# Minibinder variants against a Ruegeria MarR family regulator

The target is a MarR family winged helix-turn-helix transcriptional regulator from Ruegeria.

Target sequence: MTPTKEETDLWIALNLSHRRVHREMEHALASAGLPPLKWYDVLWAIEMAGAGGVRASKLKDWLLFEQSSLSRVLRSLIERGLVSESVCDVDKRAKTLKVTTEGAELRLKMWRIYGEQIHLHMKKVTDIESSGALLHALRSLLTQDEPIIRGSEK

Starting binder: MPLFLYLMSKKERLELLEKFFKSTYPELYEKLEDILEESESNEEAQEMLEEVAKEYDSEMAWLMSEYISLAWARASGDDDDD

The predicted pose of the binder on its target:
Amino acid sequence: MTPTKEETDLWIALNLSHRRVHREMEHALASAGLPPLKWYDVLWAIEMAGAGGVRASKLKDWLLFEQSSLSRVLRSLIERGLVSESVCDVDKRAKTLKVTTEGAELRLKMWRIYGEQIHLHMKKVTDIESSGALLHALRSLLTQDEPIIRGSEK
Amino acid sequence: MPLFLYLMSKKERLELLEKFFKSTYPELYEKLEDILEESESNEEAQEMLEEVAKEYDSEMAWLMSEYISLAWARASGDDDDD
Repeated sequence: MTPTKEETDLWIALNLSHRRVHREMEHALASAGLPPLKWYDVLWAIEMAGAGGVRASKLKDWLLFEQSSLSRVLRSLIERGLVSESVCDVDKRAKTLKVTTEGAELRLKMWRIYGEQIHLHMKKVTDIESSGALLHALRSLLTQDEPIIRGSEK
Repeated sequence: MPLFLYLMSKKERLELLEKFFKSTYPELYEKLEDILEESESNEEAQEMLEEVAKEYDSEMAWLMSEYISLAWARASGDDDDD
């Protein structure tokens, strides 16, 4: 089976629009001296786990990062005091990650730019009369009530 | 924007958001639970939420709205995806 022209056109538009918008968001953050969106994603996931923190293994289950990429981001966050790491007294190999006050402040600072970028790029789409149909169509690409398969090539 | 929430099921999202608000914003959590108890629909709950949400940034406001919507979907027995 081969894709139709319409399926191919949709695939191209989806990929290139995402890459362009994502690159522009990254440039806006970098211009303000802020870290990349991967740091935001990891920071937020740790913060959202709550005051008790989260194990690194659980964090991997939530995020679709490659193992080495996640490890590099976590190391950077810990080195900069944005995430704290503590060792379980019973199992010294078990480590719990928590966001620090500085990490939460950085996430909020990044949101001011990231949120503005979402608005600037997405307003063009939502100004189109049929944007609700587009949103519905894009959501159909997500698996309903099932997690994305870990390690998928996409 | 915590995109990773949409990699998990509605049930898992609700549980995580509840844990987050309860542990990190306990006073806000009580207000959200009051809204759920006092409202008669998701639409009414969202209207009640508008005043509470003014005290927070737009990302938090969005998360509060999402929590309310998920809680109402569970109470209504609606098992549909996002």

All structures and outcomes here are computed, with each effect judged by comparing predicted interfaces rather than by measurement.

1. Tyrosine in place of the binder's Glu59, arginine in place of Leu7 and glutamate in place of Asp81 are predicted to impair binding severely. The variant cannot be placed reliably on the target. In the starting design, Glu59 hydrogen-bonds to target Tyr40 and Trp44, rests against Trp111 and forms a salt bridge with Arg107, while Leu7 touches target Leu64 and Ile148. Removing the acid or charging a hydrophobic contact could each be costly.

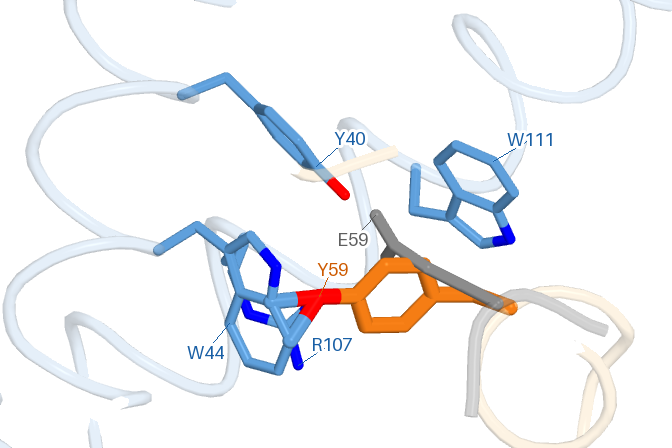
Tyrosine in place of Glu59 near target Tyr40, Trp44, Arg107 and Trp111, with the old side chain gray, the new one orange and target residues blue. The close-ups each come from a single predicted structure, whose polar contacts are dashed; the discussion ignores those that don't recur across predictions.

2. Isoleucine in place of Leu16, tyrosine in place of Ser58 and threonine in place of Glu59 leave predicted binding about the same. Ile16 still meets target Met48 and Trp62. Thr59 touches target Trp44 but loses the acid's polar bonds, and Tyr58 trades a hydrogen bond to target Trp111 for packing against it, which may compensate. The starting design remains the current lead.

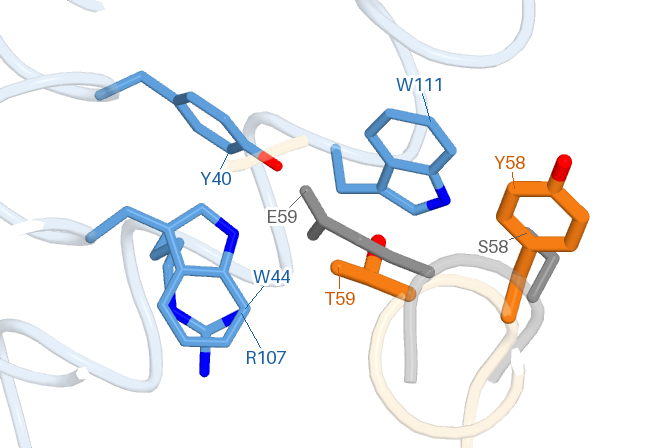
Threonine in place of Glu59 and tyrosine in place of Ser58, with target Tyr40, Trp44, Arg107 and Trp111.

3. With alanine in place of Phe20, proline in place of Asp57 and asparagine in place of Asp79, predicted binding is greatly impaired. The Phe20 ring covers target Trp44, Glu47 and Met48, whereas alanine reaches only Met48. That lost coverage is a likely cause, though Pro57, now against target Leu108, could also strain the binder's loop. Position 79 makes no lasting contact.

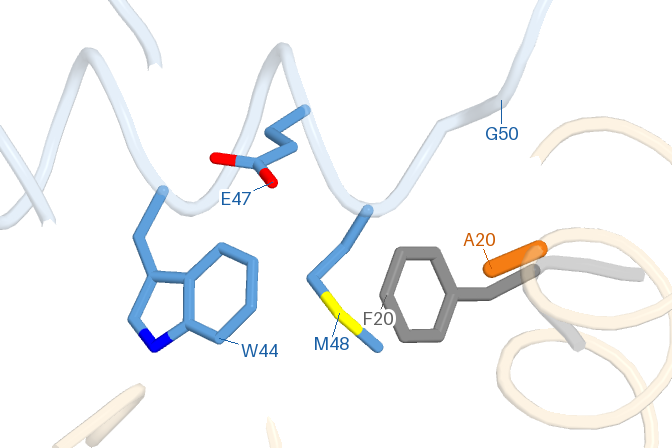
Alanine in place of Phe20, with target Trp44, Glu47, Met48 and Gly50.

4. Valine in place of Leu16, arginine in place of Glu59 and threonine in place of Asp81 are predicted to impair binding sharply. No dependable bound arrangement emerges. Arg59 would put a positive charge beside target Arg107, a plausible problem that this variant does not isolate.

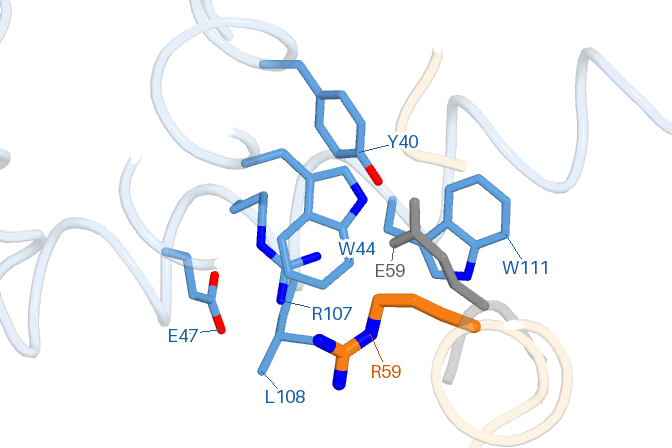
Arginine in place of Glu59, with target Tyr40, Trp44, Glu47, Arg107, Leu108 and Trp111.

5. Asparagine in place of Pro2, glycine in place of Glu59 and serine in place of Asp82 bring a large predicted impairment. Asn2 gains a hydrogen bond to target Trp44 but loses proline's contact with Met48, and Ser82 only grazes the target. Gly59 gives up the acid's bonds and, unlike threonine, offers nothing to target Trp44. It may also loosen its helix.

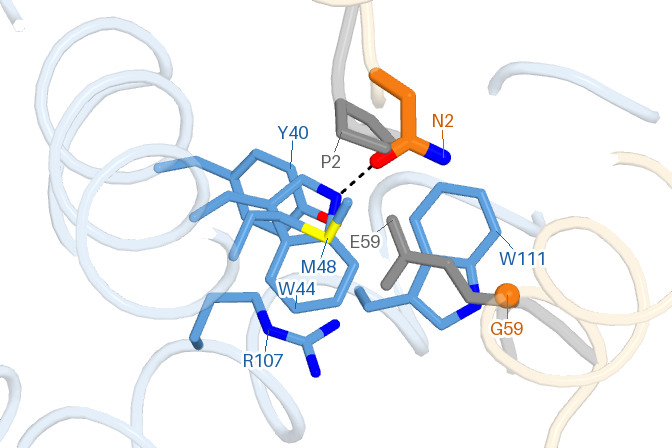
Glycine in place of Glu59 and asparagine in place of Pro2, with target Tyr40, Trp44, Met48, Arg107 and Trp111.

6. Tyrosine in place of Phe20 and leucine in place of Thr24 make little difference to predicted binding. Tyr20 preserves the ring's contacts with target Trp44, Glu47 and Met48. Leu24 settles against the target loop at Gly50 and Ala51, which threonine only brushes, but the current lead is unchanged.

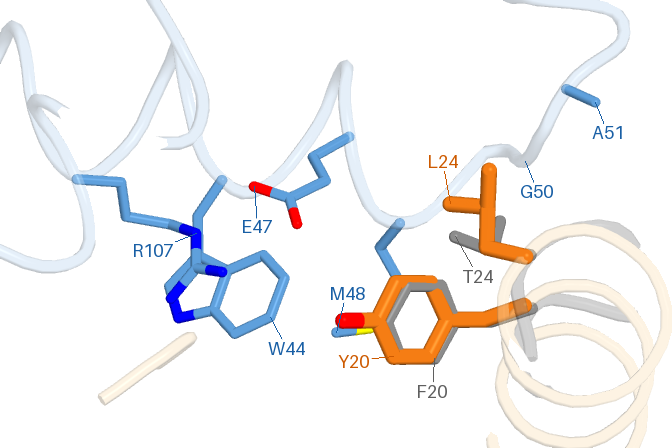
Tyrosine in place of Phe20 and leucine in place of Thr24, with target Trp44, Glu47, Met48, Gly50, Ala51 and Arg107.

7. Tryptophan in place of Leu3, valine in place of Leu16 and leucine in place of Thr24 are predicted to improve binding. Leu3 hardly reaches the target, whereas Trp3 lies against target Asp41, Leu63 and Phe65 and hydrogen-bonds to Asp41, an interaction suited to the indole NH. Val16 keeps target Met48 and Trp62, and Leu24 covers target Glu47, Gly50 and Ala51. The binder's Phe4 gains target Trp44, while its Met1 loses Tyr40 and Tyr114. Trp3 is an appealing explanation, but the credit belongs to the combination, which becomes the current lead.

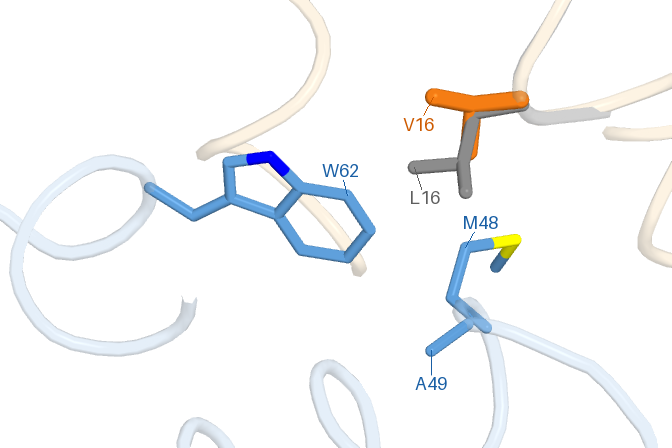
Valine in place of Leu16, with target Met48, Ala49 and Trp62.

8. Alanine in place of Met1, isoleucine in place of Leu7 and glutamate in place of Asp57 have no clear effect on predicted binding. Position 1 exchanges packing against target Trp111 for a backbone hydrogen bond to Tyr114. Ile7 retains target Leu64 and Glu57 reaches Leu108, while the binder's Phe4 loses target Trp62. These small shifts may cancel, and none is kept.

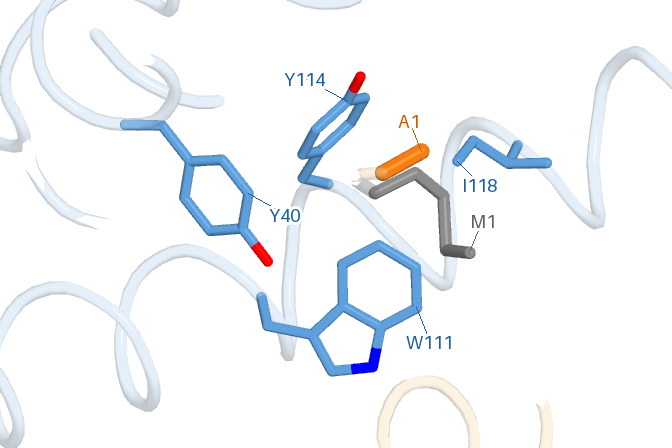
Alanine in place of Met1, with target Tyr40, Trp111, Tyr114 and Ile118.

9. Asparagine in place of Phe20 and aspartate in place of Ser23 are predicted to impair binding heavily. Asp23 keeps serine's hydrogen bond to the backbone of target Ala51. Asn20 bonds to the backbone of target Glu47 and still touches Met48, but no longer reaches Trp44. As with alanine, the missing ring probably matters, and new polar bonds from the binder's Glu12 to target Lys58 and Trp62 do not offset the loss.

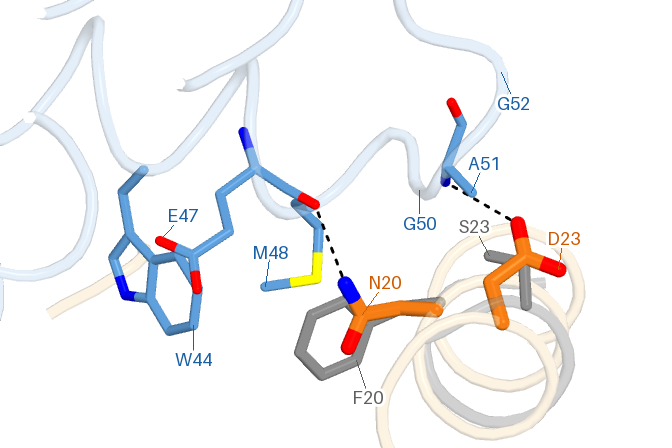
Asparagine in place of Phe20 and aspartate in place of Ser23, with target Trp44, Glu47, Met48, Gly50, Ala51 and Gly52.

10. Predicted binding is badly impaired by methionine in place of Phe4, alanine in place of Val16 and phenylalanine in place of the binder's Leu63. The binder's position on the target becomes uncertain. All three original residues touch target Met48, and Phe4 also spans target Trp44, Ala45, Trp62 and Leu63. The substitutions stay hydrophobic, suggesting that shape matters in this cluster.

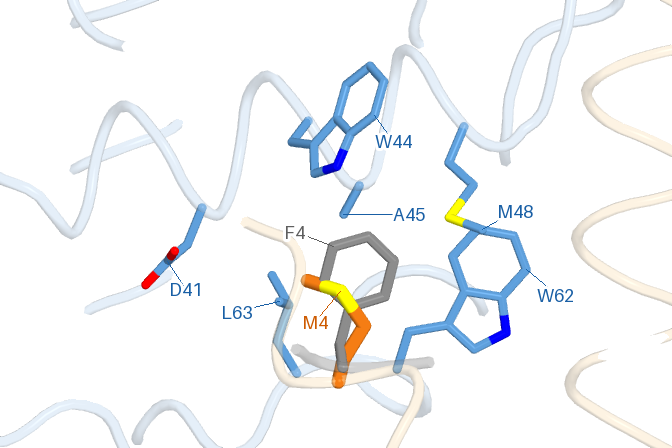
Methionine in place of Phe4, with target Asp41, Trp44, Ala45, Met48, Trp62 and Leu63.

11. Isoleucine in place of Val16 and alanine in place of Lys19 are predicted to impair binding. Ile16 meets target Met48 and Trp62 just as valine does, and Ala19 loses only a glancing contact with target Ala49. The contacts do not explain the decline.

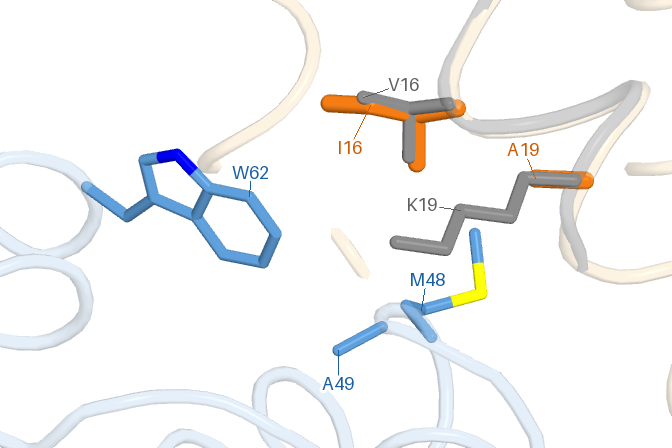
Isoleucine in place of Val16 and alanine in place of Lys19, with target Met48, Ala49 and Trp62.

12. Aspartate in place of Met1 and arginine in place of Glu59 cause a steep drop in predicted binding. Arg59 retains only target Trp111, and the binder's Ser58 loses its hydrogen bond to that residue. Asp1 takes over the hydrogen bonds to target Tyr40 and Trp44, but nothing replaces the salt bridge to Arg107. Charge reversal at position 59 is again a likely contributor.

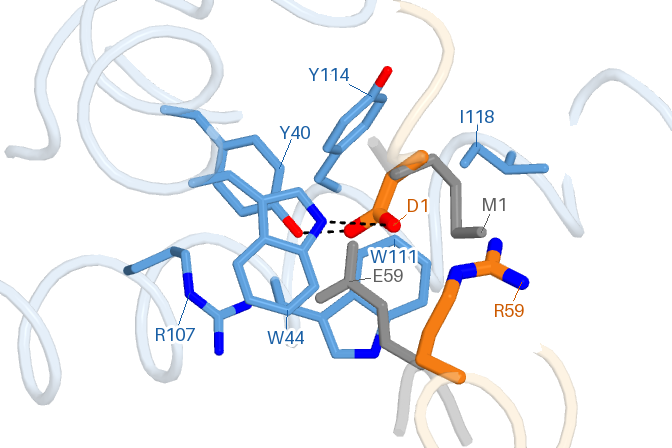
Arginine in place of Glu59 and aspartate in place of Met1, with target Tyr40, Trp44, Arg107, Trp111, Tyr114 and Ile118.

13. Serine in place of Phe4, tyrosine in place of Leu7 and arginine in place of Glu59 are predicted to impair binding drastically. The complex cannot be modelled with confidence. Serine is too small and polar to fill Phe4's hydrophobic site, Tyr7 adds bulk by target Leu64, and Arg59 reverses a charge, so any of them could be responsible.

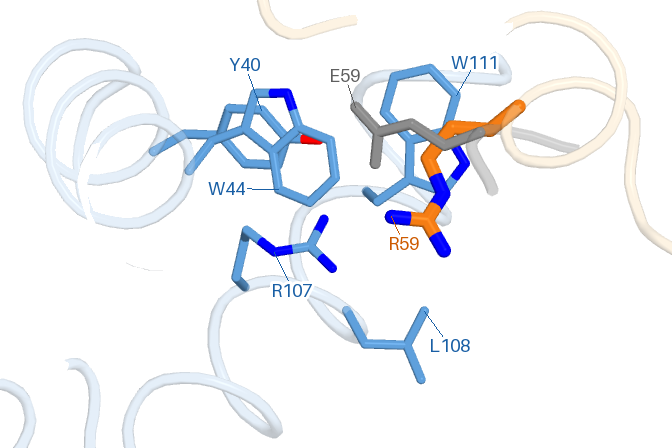
Arginine in place of Glu59, with target Tyr40, Trp44, Arg107, Leu108 and Trp111.

14. With tyrosine in place of Phe20 and arginine in place of Tyr25, binding is predicted to improve. Tyr20 holds target Trp44, Glu47 and Met48 as before, and the binder's Leu17 regains target Met48. Tyr25 only skims target Glu47, while Arg25 sits near target Arg107, a pairing of like charges that would normally be unfavorable. The contacts therefore offer little explanation for the gain. Both substitutions enter the current lead.

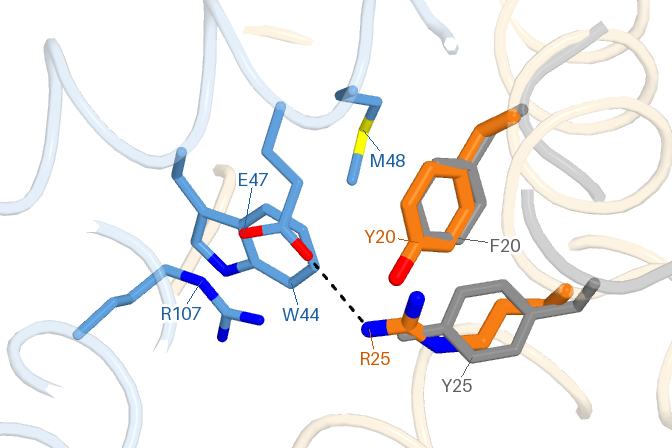
Tyrosine in place of Phe20 and arginine in place of Tyr25, with target Trp44, Glu47, Met48 and Arg107.

15. Arginine in place of Lys11 and asparagine in place of Gln46 leave predicted binding essentially unchanged. Both are conservative substitutions at positions with no persistent target contact before or after, and neither is carried forward.

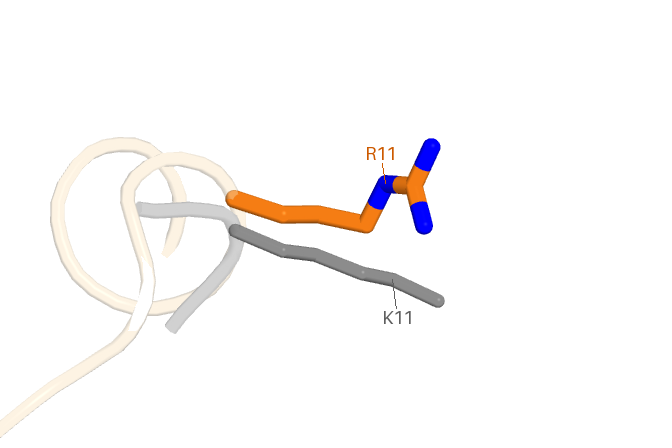
Arginine in place of Lys11, with no target residue near enough to be drawn.

16. Asparagine in place of Met1, lysine in place of Leu24 and glutamine in place of Glu59 are predicted to impair binding greatly. Gln59 hydrogen-bonds to target Tyr40, Trp44 and Arg107 but lacks the charge for a salt bridge. Lys24 loses target Glu47 and Ala51, Asn1 loses target Ile118 while bonding to Tyr40 through its backbone, and the binder's Asp57 and Ser58 leave target Trp111. Lost charge pairing and thinner packing may both contribute.

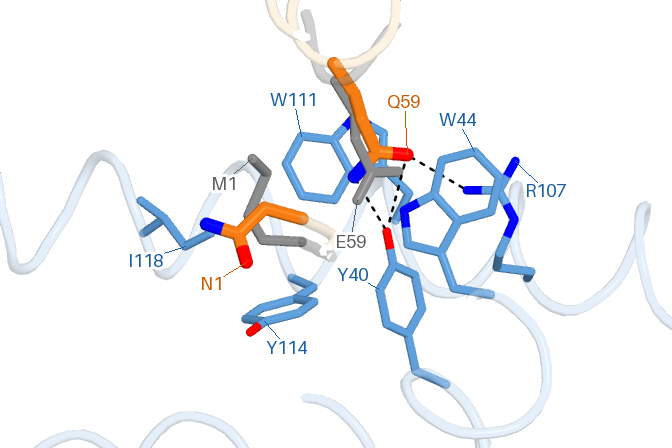
Glutamine in place of Glu59 and asparagine in place of Met1, with target Tyr40, Trp44, Arg107, Trp111, Tyr114 and Ile118.

The best design is variant 14, which differs from the start by Trp3, Val16, Tyr20, Leu24 and Arg25. It has a confidently modelled interface and is predicted to bind far better than the starting design.

Final binder: MPWFLYLMSKKERLEVLEKYFKSLRPELYEKLEDILEESESNEEAQEMLEEVAKEYDSEMAWLMSEYISLAWARASGDDDDD

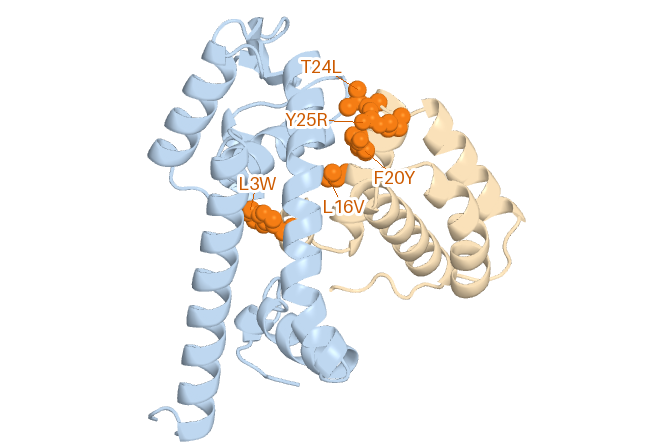
The whole final complex, with the target pale blue, the binder pale orange and side chains that differ from the start as orange spheres.

The predictions favor a binder that closely covers target Trp44, Met48 and Trp62. That means an aromatic ring at binder position 20, either phenylalanine or tyrosine, together with Phe4 and aliphatic side chains at 16 and 63. Around this core, they favor Trp3 reaching target Asp41 and Leu24 against the target's Gly50 and Ala51 loop, although both arrive in combination with Val16. Arg25 is part of the best design, but its role is unclear.

At binder position 59, the best-supported choice is glutamate, which engages target Tyr40, Trp44, Arg107 and Trp111. It is not indispensable, since threonine is tolerated alongside Tyr58 and Ile16. The predictions argue against arginine at 59, small side chains at 20 and reshaping several core residues at once, with the caveat that each of these is tested only alongside other substitutions.